User: What is the target, and where is its site?

Advisor: It is RNA polymerase subunit sigma-24 from the Patescibacteria group, possibly just one domain of it. The site spans several helices bearing aromatic, aliphatic and charged side chains. Every structure and binding outcome here comes from computation, not measurement.

User: The target sequence is: MKKKEFIKLYDEFAPRIHRFINLKISSIHDSEDLTSETFFKFWQKSRENRLNDIKIDYPKAMLYRIANNLVIDFYRKKSRKEVSLDQEDKTMAKIKDRVDLVVKSNLDSDMEQIKTALAQLKEEHQNVIVWRYLDELSTKEIAEILGKSEGAARVLIHRALNALKEKFGR

The starting minibinder, 66 residues long, is: MDIIEKLREIFISEEEERFNRLTLKFAKRFALEDDDDDDNDDDTKELIKLLRDLIARSPKRRSRPS

Folding the sequences together gives this model.
Amino acid sequence: MKKKEFIKLYDEFAPRIHRFINLKISSIHDSEDLTSETFFKFWQKSRENRLNDIKIDYPKAMLYRIANNLVIDFYRKKSRKEVSLDQEDKTMAKIKDRVDLVVKSNLDSDMEQIKTALAQLKEEHQNVIVWRYLDELSTKEIAEILGKSEGAARVLIHRALNALKEKFGR
Amino acid sequence: MDIIEKLREIFISEEEERFNRLTLKFAKRFALEDDDDDDNDDDTKELIKLLRDLIARSPKRRSRPS
């Protein structure tokens, strides 16, 4: 991938990747760090592929796969530390997340309810809603991230949207 | 569609506030790695310049006069 193509992808997708990670990791600073690492790993892979005349067919799908792997690794490290960690920090982190949601939600009741409904979806449904409707990925691109057919991706998106409507109550 | 549009409004406003902070973090990550890599010197310098240009375009026009 050429530098100008990478910058265009970064400009469009850095906020979207951060949003995707921040739905899974409550710490804004940790989410920003993993977003930076996502694009750094993508750039390294893009350079290796260019040196070997390999084109990246689905760059958006690769970004989300790298981001998801970093989230998994983040929780693996946290889970090991949690076994021997200070419980006070964990308790304060969970309480702070609920307080932060309440503070942000004072702006609009409908927006608060929808954001909460999205957060209550199981991860599979949350992901495809974000990818399809917030990040504007095609069904084909979503299928590539999931390792599924386009038809299976369409069914999952439909189920996820219905689940969102049920959680929202309208 | 109404639900989706409301979701987009929530997250679009948050994206603009975070972009410069994200881009500064990313540029710093490149600068740290580049100190030890002579073969990537021109490519990495150009990339860092392009990232700084993205920051300069966006919120500096947060003009006070309205």

The first variant changes the binder's I to L at position 4 and F to L at 11, both in helix 1, and N to T at loop position 40. How is binding affected?

Advisor: The starting design has no reliable placement on the target, so these residues have no known partners. Binding is predicted to suffer. The variant is also unplaced, leaving no contacts to explain why. The start remains the parent, the best design so far.

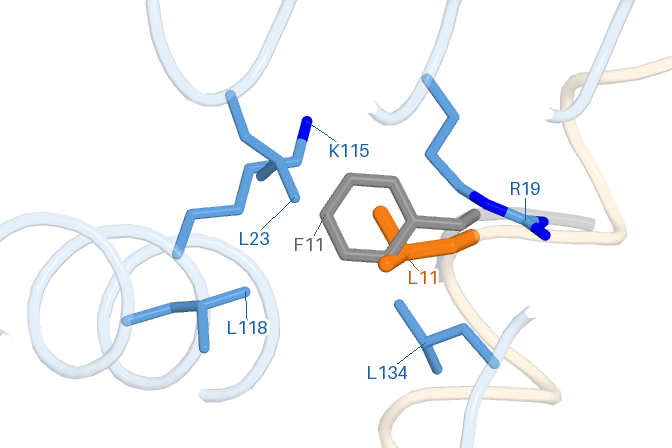
F to L at position 11 near target R19, L23 and L134, with the old side chain gray, the new orange and target residues blue. Only one of the repeated predictions is pictured each time, with dashes for its possible hydrogen bonds; the text follows the consensus of the predictions, so the two can differ.

User: What is expected from L to I at position 22, in helix 2?

Advisor: L22 has no assignable contacts. Predicted binding is comparable to the parent's. Moving the side chain's branch point yields no settled pose, and the parent stays.

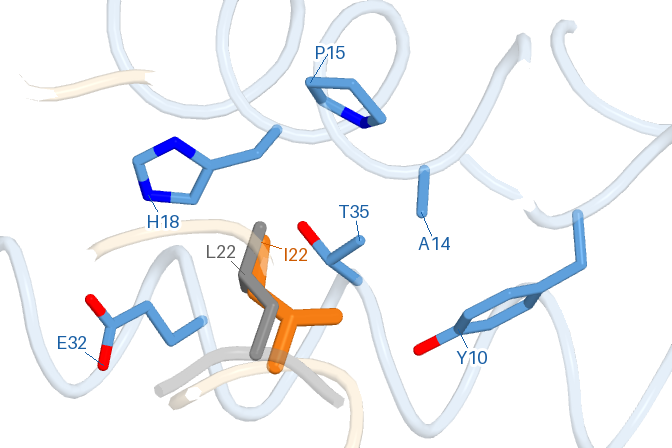
L to I at position 22, with target H18, E32 and T35.

User: Do I to E at position 3, R to Y at 8 and F to W at 19 improve recognition?

Advisor: These residues, in helices 1 and 2, likewise lack defined partners. No, predicted recognition worsens. The pose stays uncertain, no single mutation can be blamed, and all are dropped.

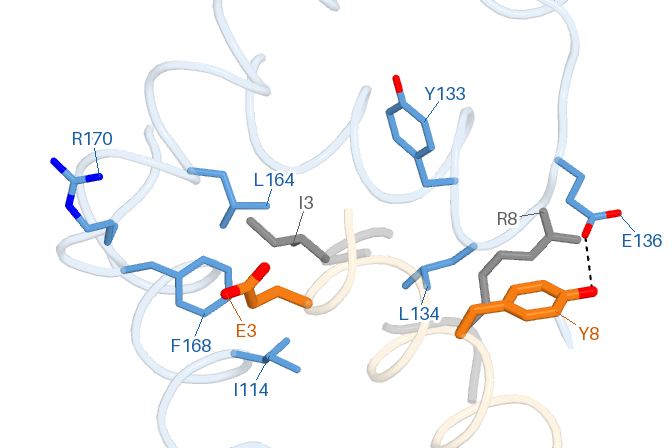
I to E at position 3 and R to Y at 8, with target I114, Y133 and F168.

User: Is N to Q at position 40 an upgrade or a downgrade?

Advisor: This loop residue has no established contact. Neither; it is a predicted sideways move. The longer amide leaves the binder unplaced and is not kept.

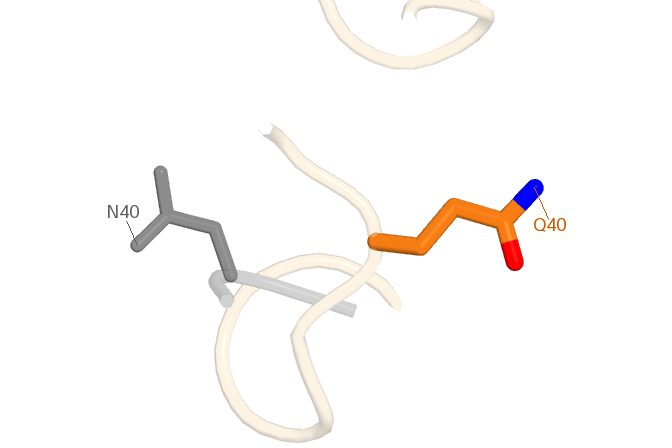
N to Q at position 40, with the old binder overlaid on the new pose and no target residue in range.

User: How does R to K at position 29, in helix 2, affect binding?

Advisor: R29's partners are unknown. Predicted binding is unaltered. The charge is conserved, the pose remains unresolved, and the parent stands.

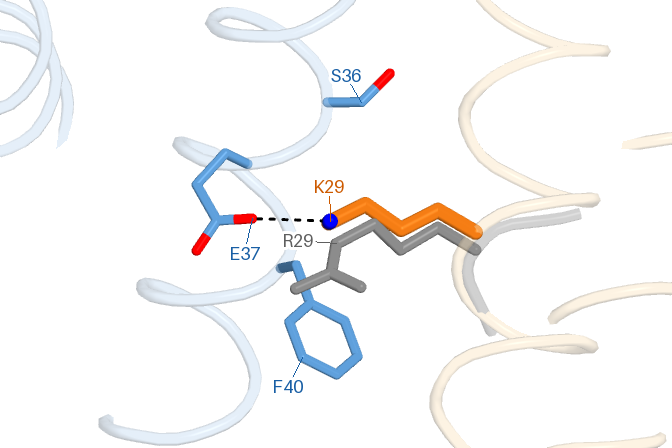
R to K at position 29, with target S36, E37 and F40.

User: What should I expect from F to L at neighbouring position 30?

Advisor: F30 has no defined contacts either. Predicted binding is greatly improved. The binder now takes a credible pose, with L30 against target F40 and W43. A smaller, more flexible hydrophobic side chain may fit these rings where phenylalanine cannot. This becomes the parent.

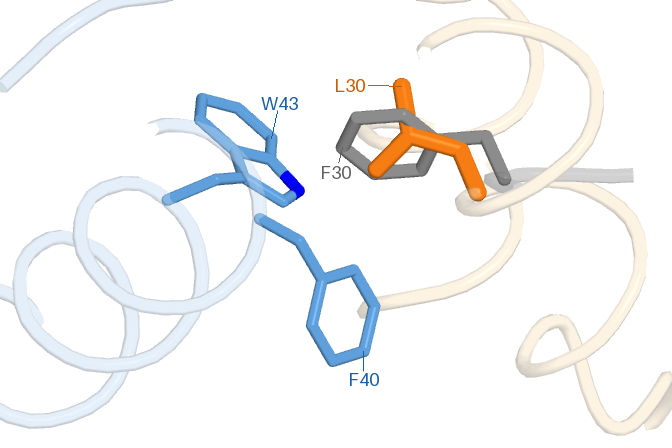
F to L at position 30, with target F40 and W43.

User: Do I to A at position 10, E to A at 33 and D to E at 43 improve recognition?

Advisor: In helix 1, I10 touches target M111, I114 and K115. In helix 2, E33 meets target F40. In helix 3, D43 lies against target W43 and forms salt bridges with target K3 and R50.

Yes, predicted recognition improves. A10 gives up target I114 but adds a backbone hydrogen bond to target K115. A33 retains target F40, while E43 keeps target W43 and R50 but loses K3. Binder I3, K6 and L7 gain contacts with target K165, F168 and L134 respectively, though a few others disappear. Perhaps helix 1 reseats, or removing charge beside an aromatic ring helps; the effects cannot be separated. All three mutations carry forward.

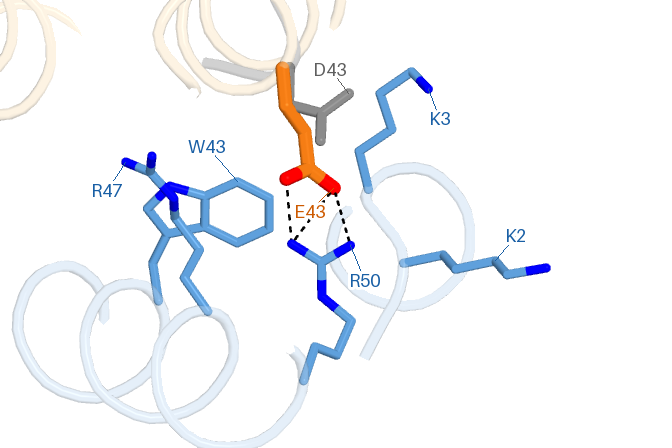
D to E at position 43, with target K3, W43, R47 and R50.

User: Is L to A at position 7 an upgrade or a downgrade?

Advisor: L7, in helix 1, rests against target I114 and L134. It is a predicted downgrade. A7 reaches only I114, binder A10 loses target K115, and binder K6 loses its salt bridge to target D110. Alanine probably underfills this hydrophobic patch, loosening the helix. L7 stays.

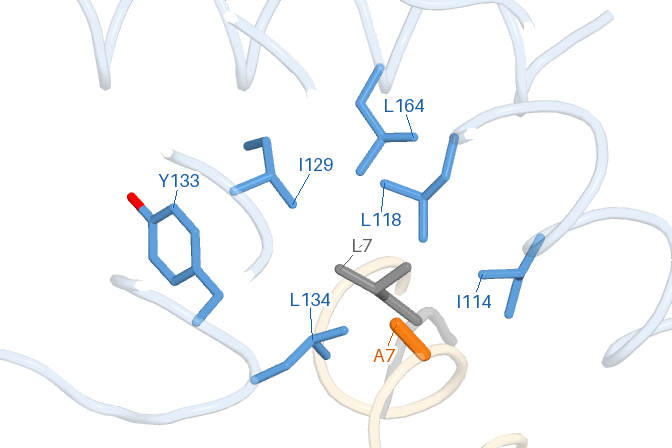
L to A at position 7, with target I114, L118 and L134.

User: What does L to R at position 54 do to binding?

Advisor: L54, in helix 3, touches target I7, Y10 and D11. Predicted binding is essentially unaltered. R54 trades that packing for a salt bridge with target D11, and the gain may simply offset the loss. The parent is retained.

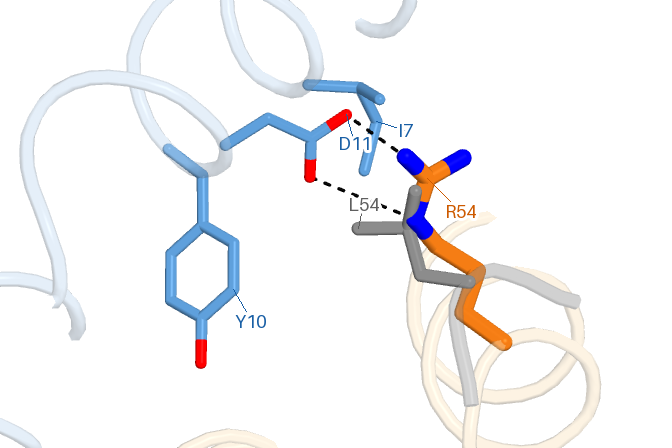
L to R at position 54, with target I7, Y10 and D11.

User: What is expected from L to I at position 7, R to L at 18 and N to D at 40?

Advisor: L7 contacts target I114 and L134, R18 in helix 2 leans on target H18, and N40 has no lasting partner. Predicted binding is comparable. I7 adds target L164, L18 adds target E32, and D40 pairs with target R47. Isoleucine plausibly preserves the bulk that alanine lacks, but the added contacts bring no net gain. None of these mutations is kept.

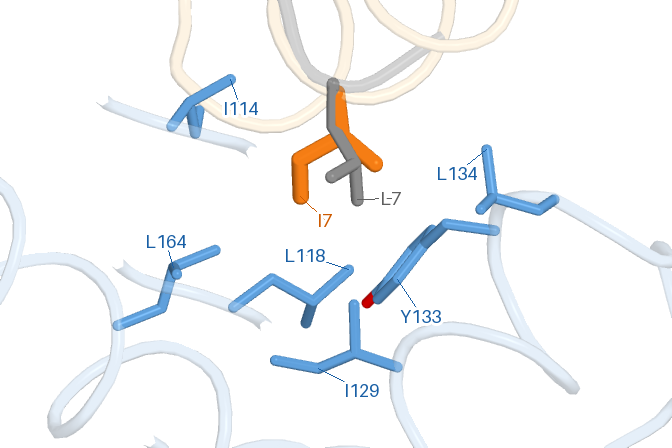
L to I at position 7, with target I114, L134 and L164.

User: Does K to R at position 25 improve recognition?

Advisor: K25, in helix 2, forms salt bridges with target E32 and D33. No, predicted recognition is unaffected. R25 keeps both, hydrogen bonds to target H29 and touches target S36. Either positive side chain seems to satisfy this acidic patch, and K25 stays.

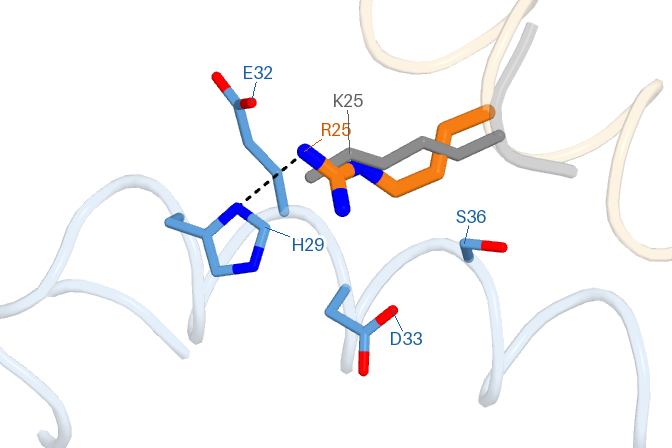
K to R at position 25, with target H29, E32, D33 and S36.

User: On the current parent, is L to I at position 22 an upgrade or a downgrade?

Advisor: L22 now sits against target H18, E32 and T35. The prediction is a sideways move. I22 meets the same residues, suggesting that either shape fits. The parent is unchanged.

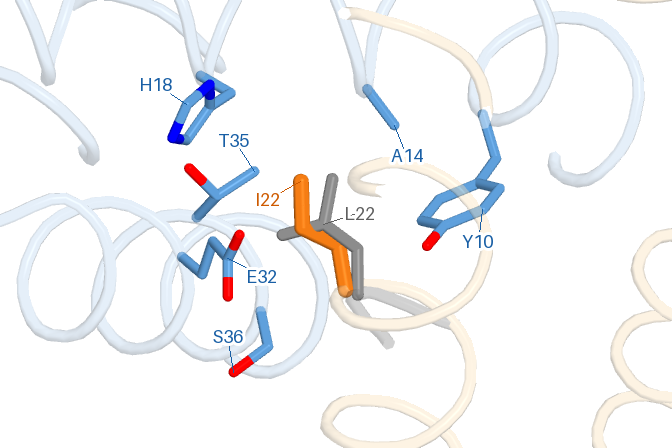
L to I at position 22, with target H18, E32, T35 and S36.

User: How does N to D at position 40 affect binding on its own?

Advisor: N40 makes no persistent contact. Predicted binding is unaltered. D40 finds no partner either; binder E43 pairs with target R47 instead. The earlier D40 salt bridge therefore looks undependable, and N40 remains.

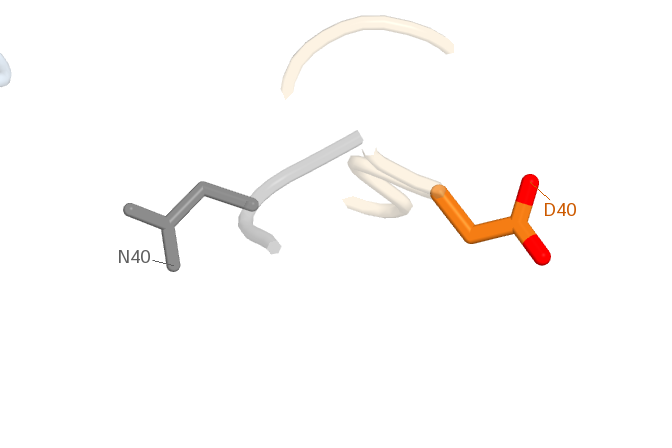
N to D at position 40, with the old binder overlaid on the new pose and no target residue in range.

User: What is expected from R to S at position 18, F to V at 19 and F to D at 26?

Advisor: All lie in helix 2. R18 touches target H18, F19 covers target Y10, D11 and P15, and F26 nestles among target F6, Y10, F39 and F40.

Predicted binding is severely impaired, and the binder loses its defined pose. Putting a charge into that aromatic cluster is a plausible cause, though shrinking the other two side chains may also contribute. The variant is discarded.

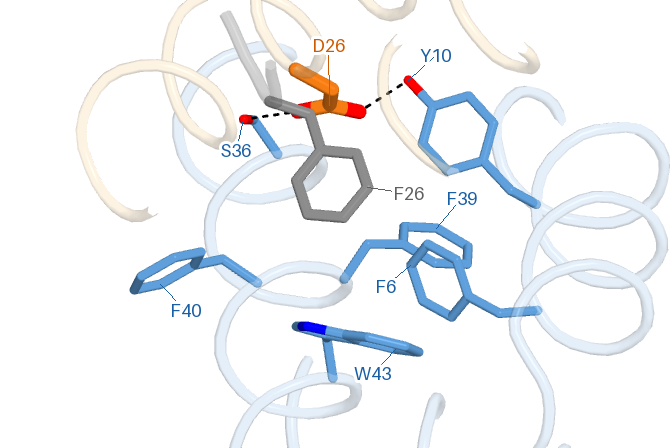
F to D at position 26, with target F6, Y10, F39 and F40.

User: Does E to N at position 15 improve recognition?

Advisor: E15 sits in a loop without steady target contact. Yes, predicted recognition improves. N15 has no steady contact either, while binder R29 leaves target D33 and S36 for a salt bridge with target E37. That switch also appears in variants with no predicted gain, so the contacts don't explain this result. This is the new parent.

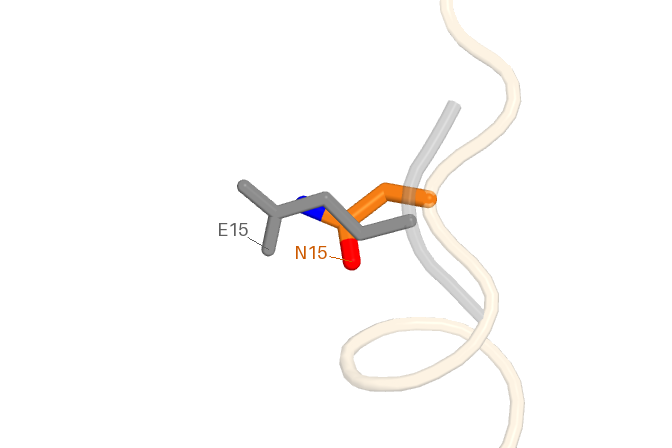
E to N at position 15, with no target residue close enough to show.

User: With N15 in place, is K to R at position 25 an upgrade or a downgrade?

Advisor: K25 pairs with target E32 and D33 and hydrogen bonds to target H29 and S36. Neither; it is a predicted sideways move. R25 keeps the salt bridges but loses those hydrogen bonds, again suggesting that charge matters most. K25 stays.

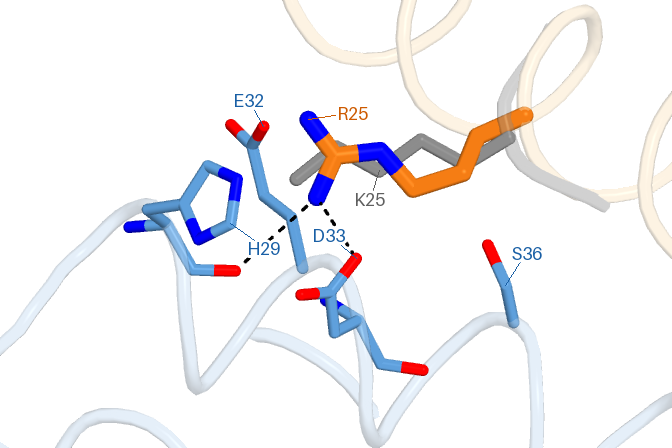
K to R at position 25, with target H29, E32, D33 and S36.

User: Which design is best overall?

Advisor: The one carrying A10, N15, L30, A33 and E43, predicted to bind far better than the start: MDIIEKLREAFISENEERFNRLTLKFAKRLALADDDDDDNDDETKELIKLLRDLIARSPKRRSRPS

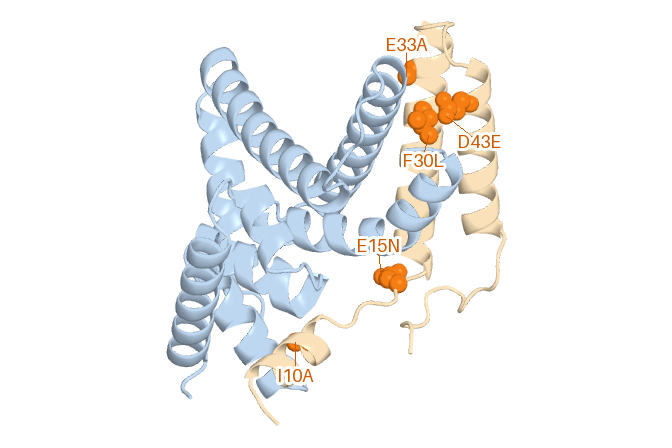
The final complex, with the target pale blue, the binder pale orange and side chains that differ from the start as orange spheres.

User: What does this target want from a binder?

Advisor: The predictions favor hydrophobic coverage of two patches. On the aromatic one, binder L30 meets target F40 and W43, the best-supported choice, while binder F19, F26 and L47 cover the area around target F6 and Y10. On the other, binder I3, L7 and F11 engage target residues including I114, L118 and L134, with position 7 apparently needing leucine-like bulk.

Around these, the models place complementary charges: lysine or arginine at binder position 25 facing target E32 and D33, and glutamate at 43 facing target R50. They favor asparagine at 15, for unclear reasons, and the alanines at 10 and 33 are supported only together with E43. Positions 22, 40 and 54 tolerate the substitutions tried alone.

The predictions argue against phenylalanine at 30, alanine at 7, and shrinking positions 18 and 19 while making 26 acidic. Extra contacts alone do not guarantee better predicted binding.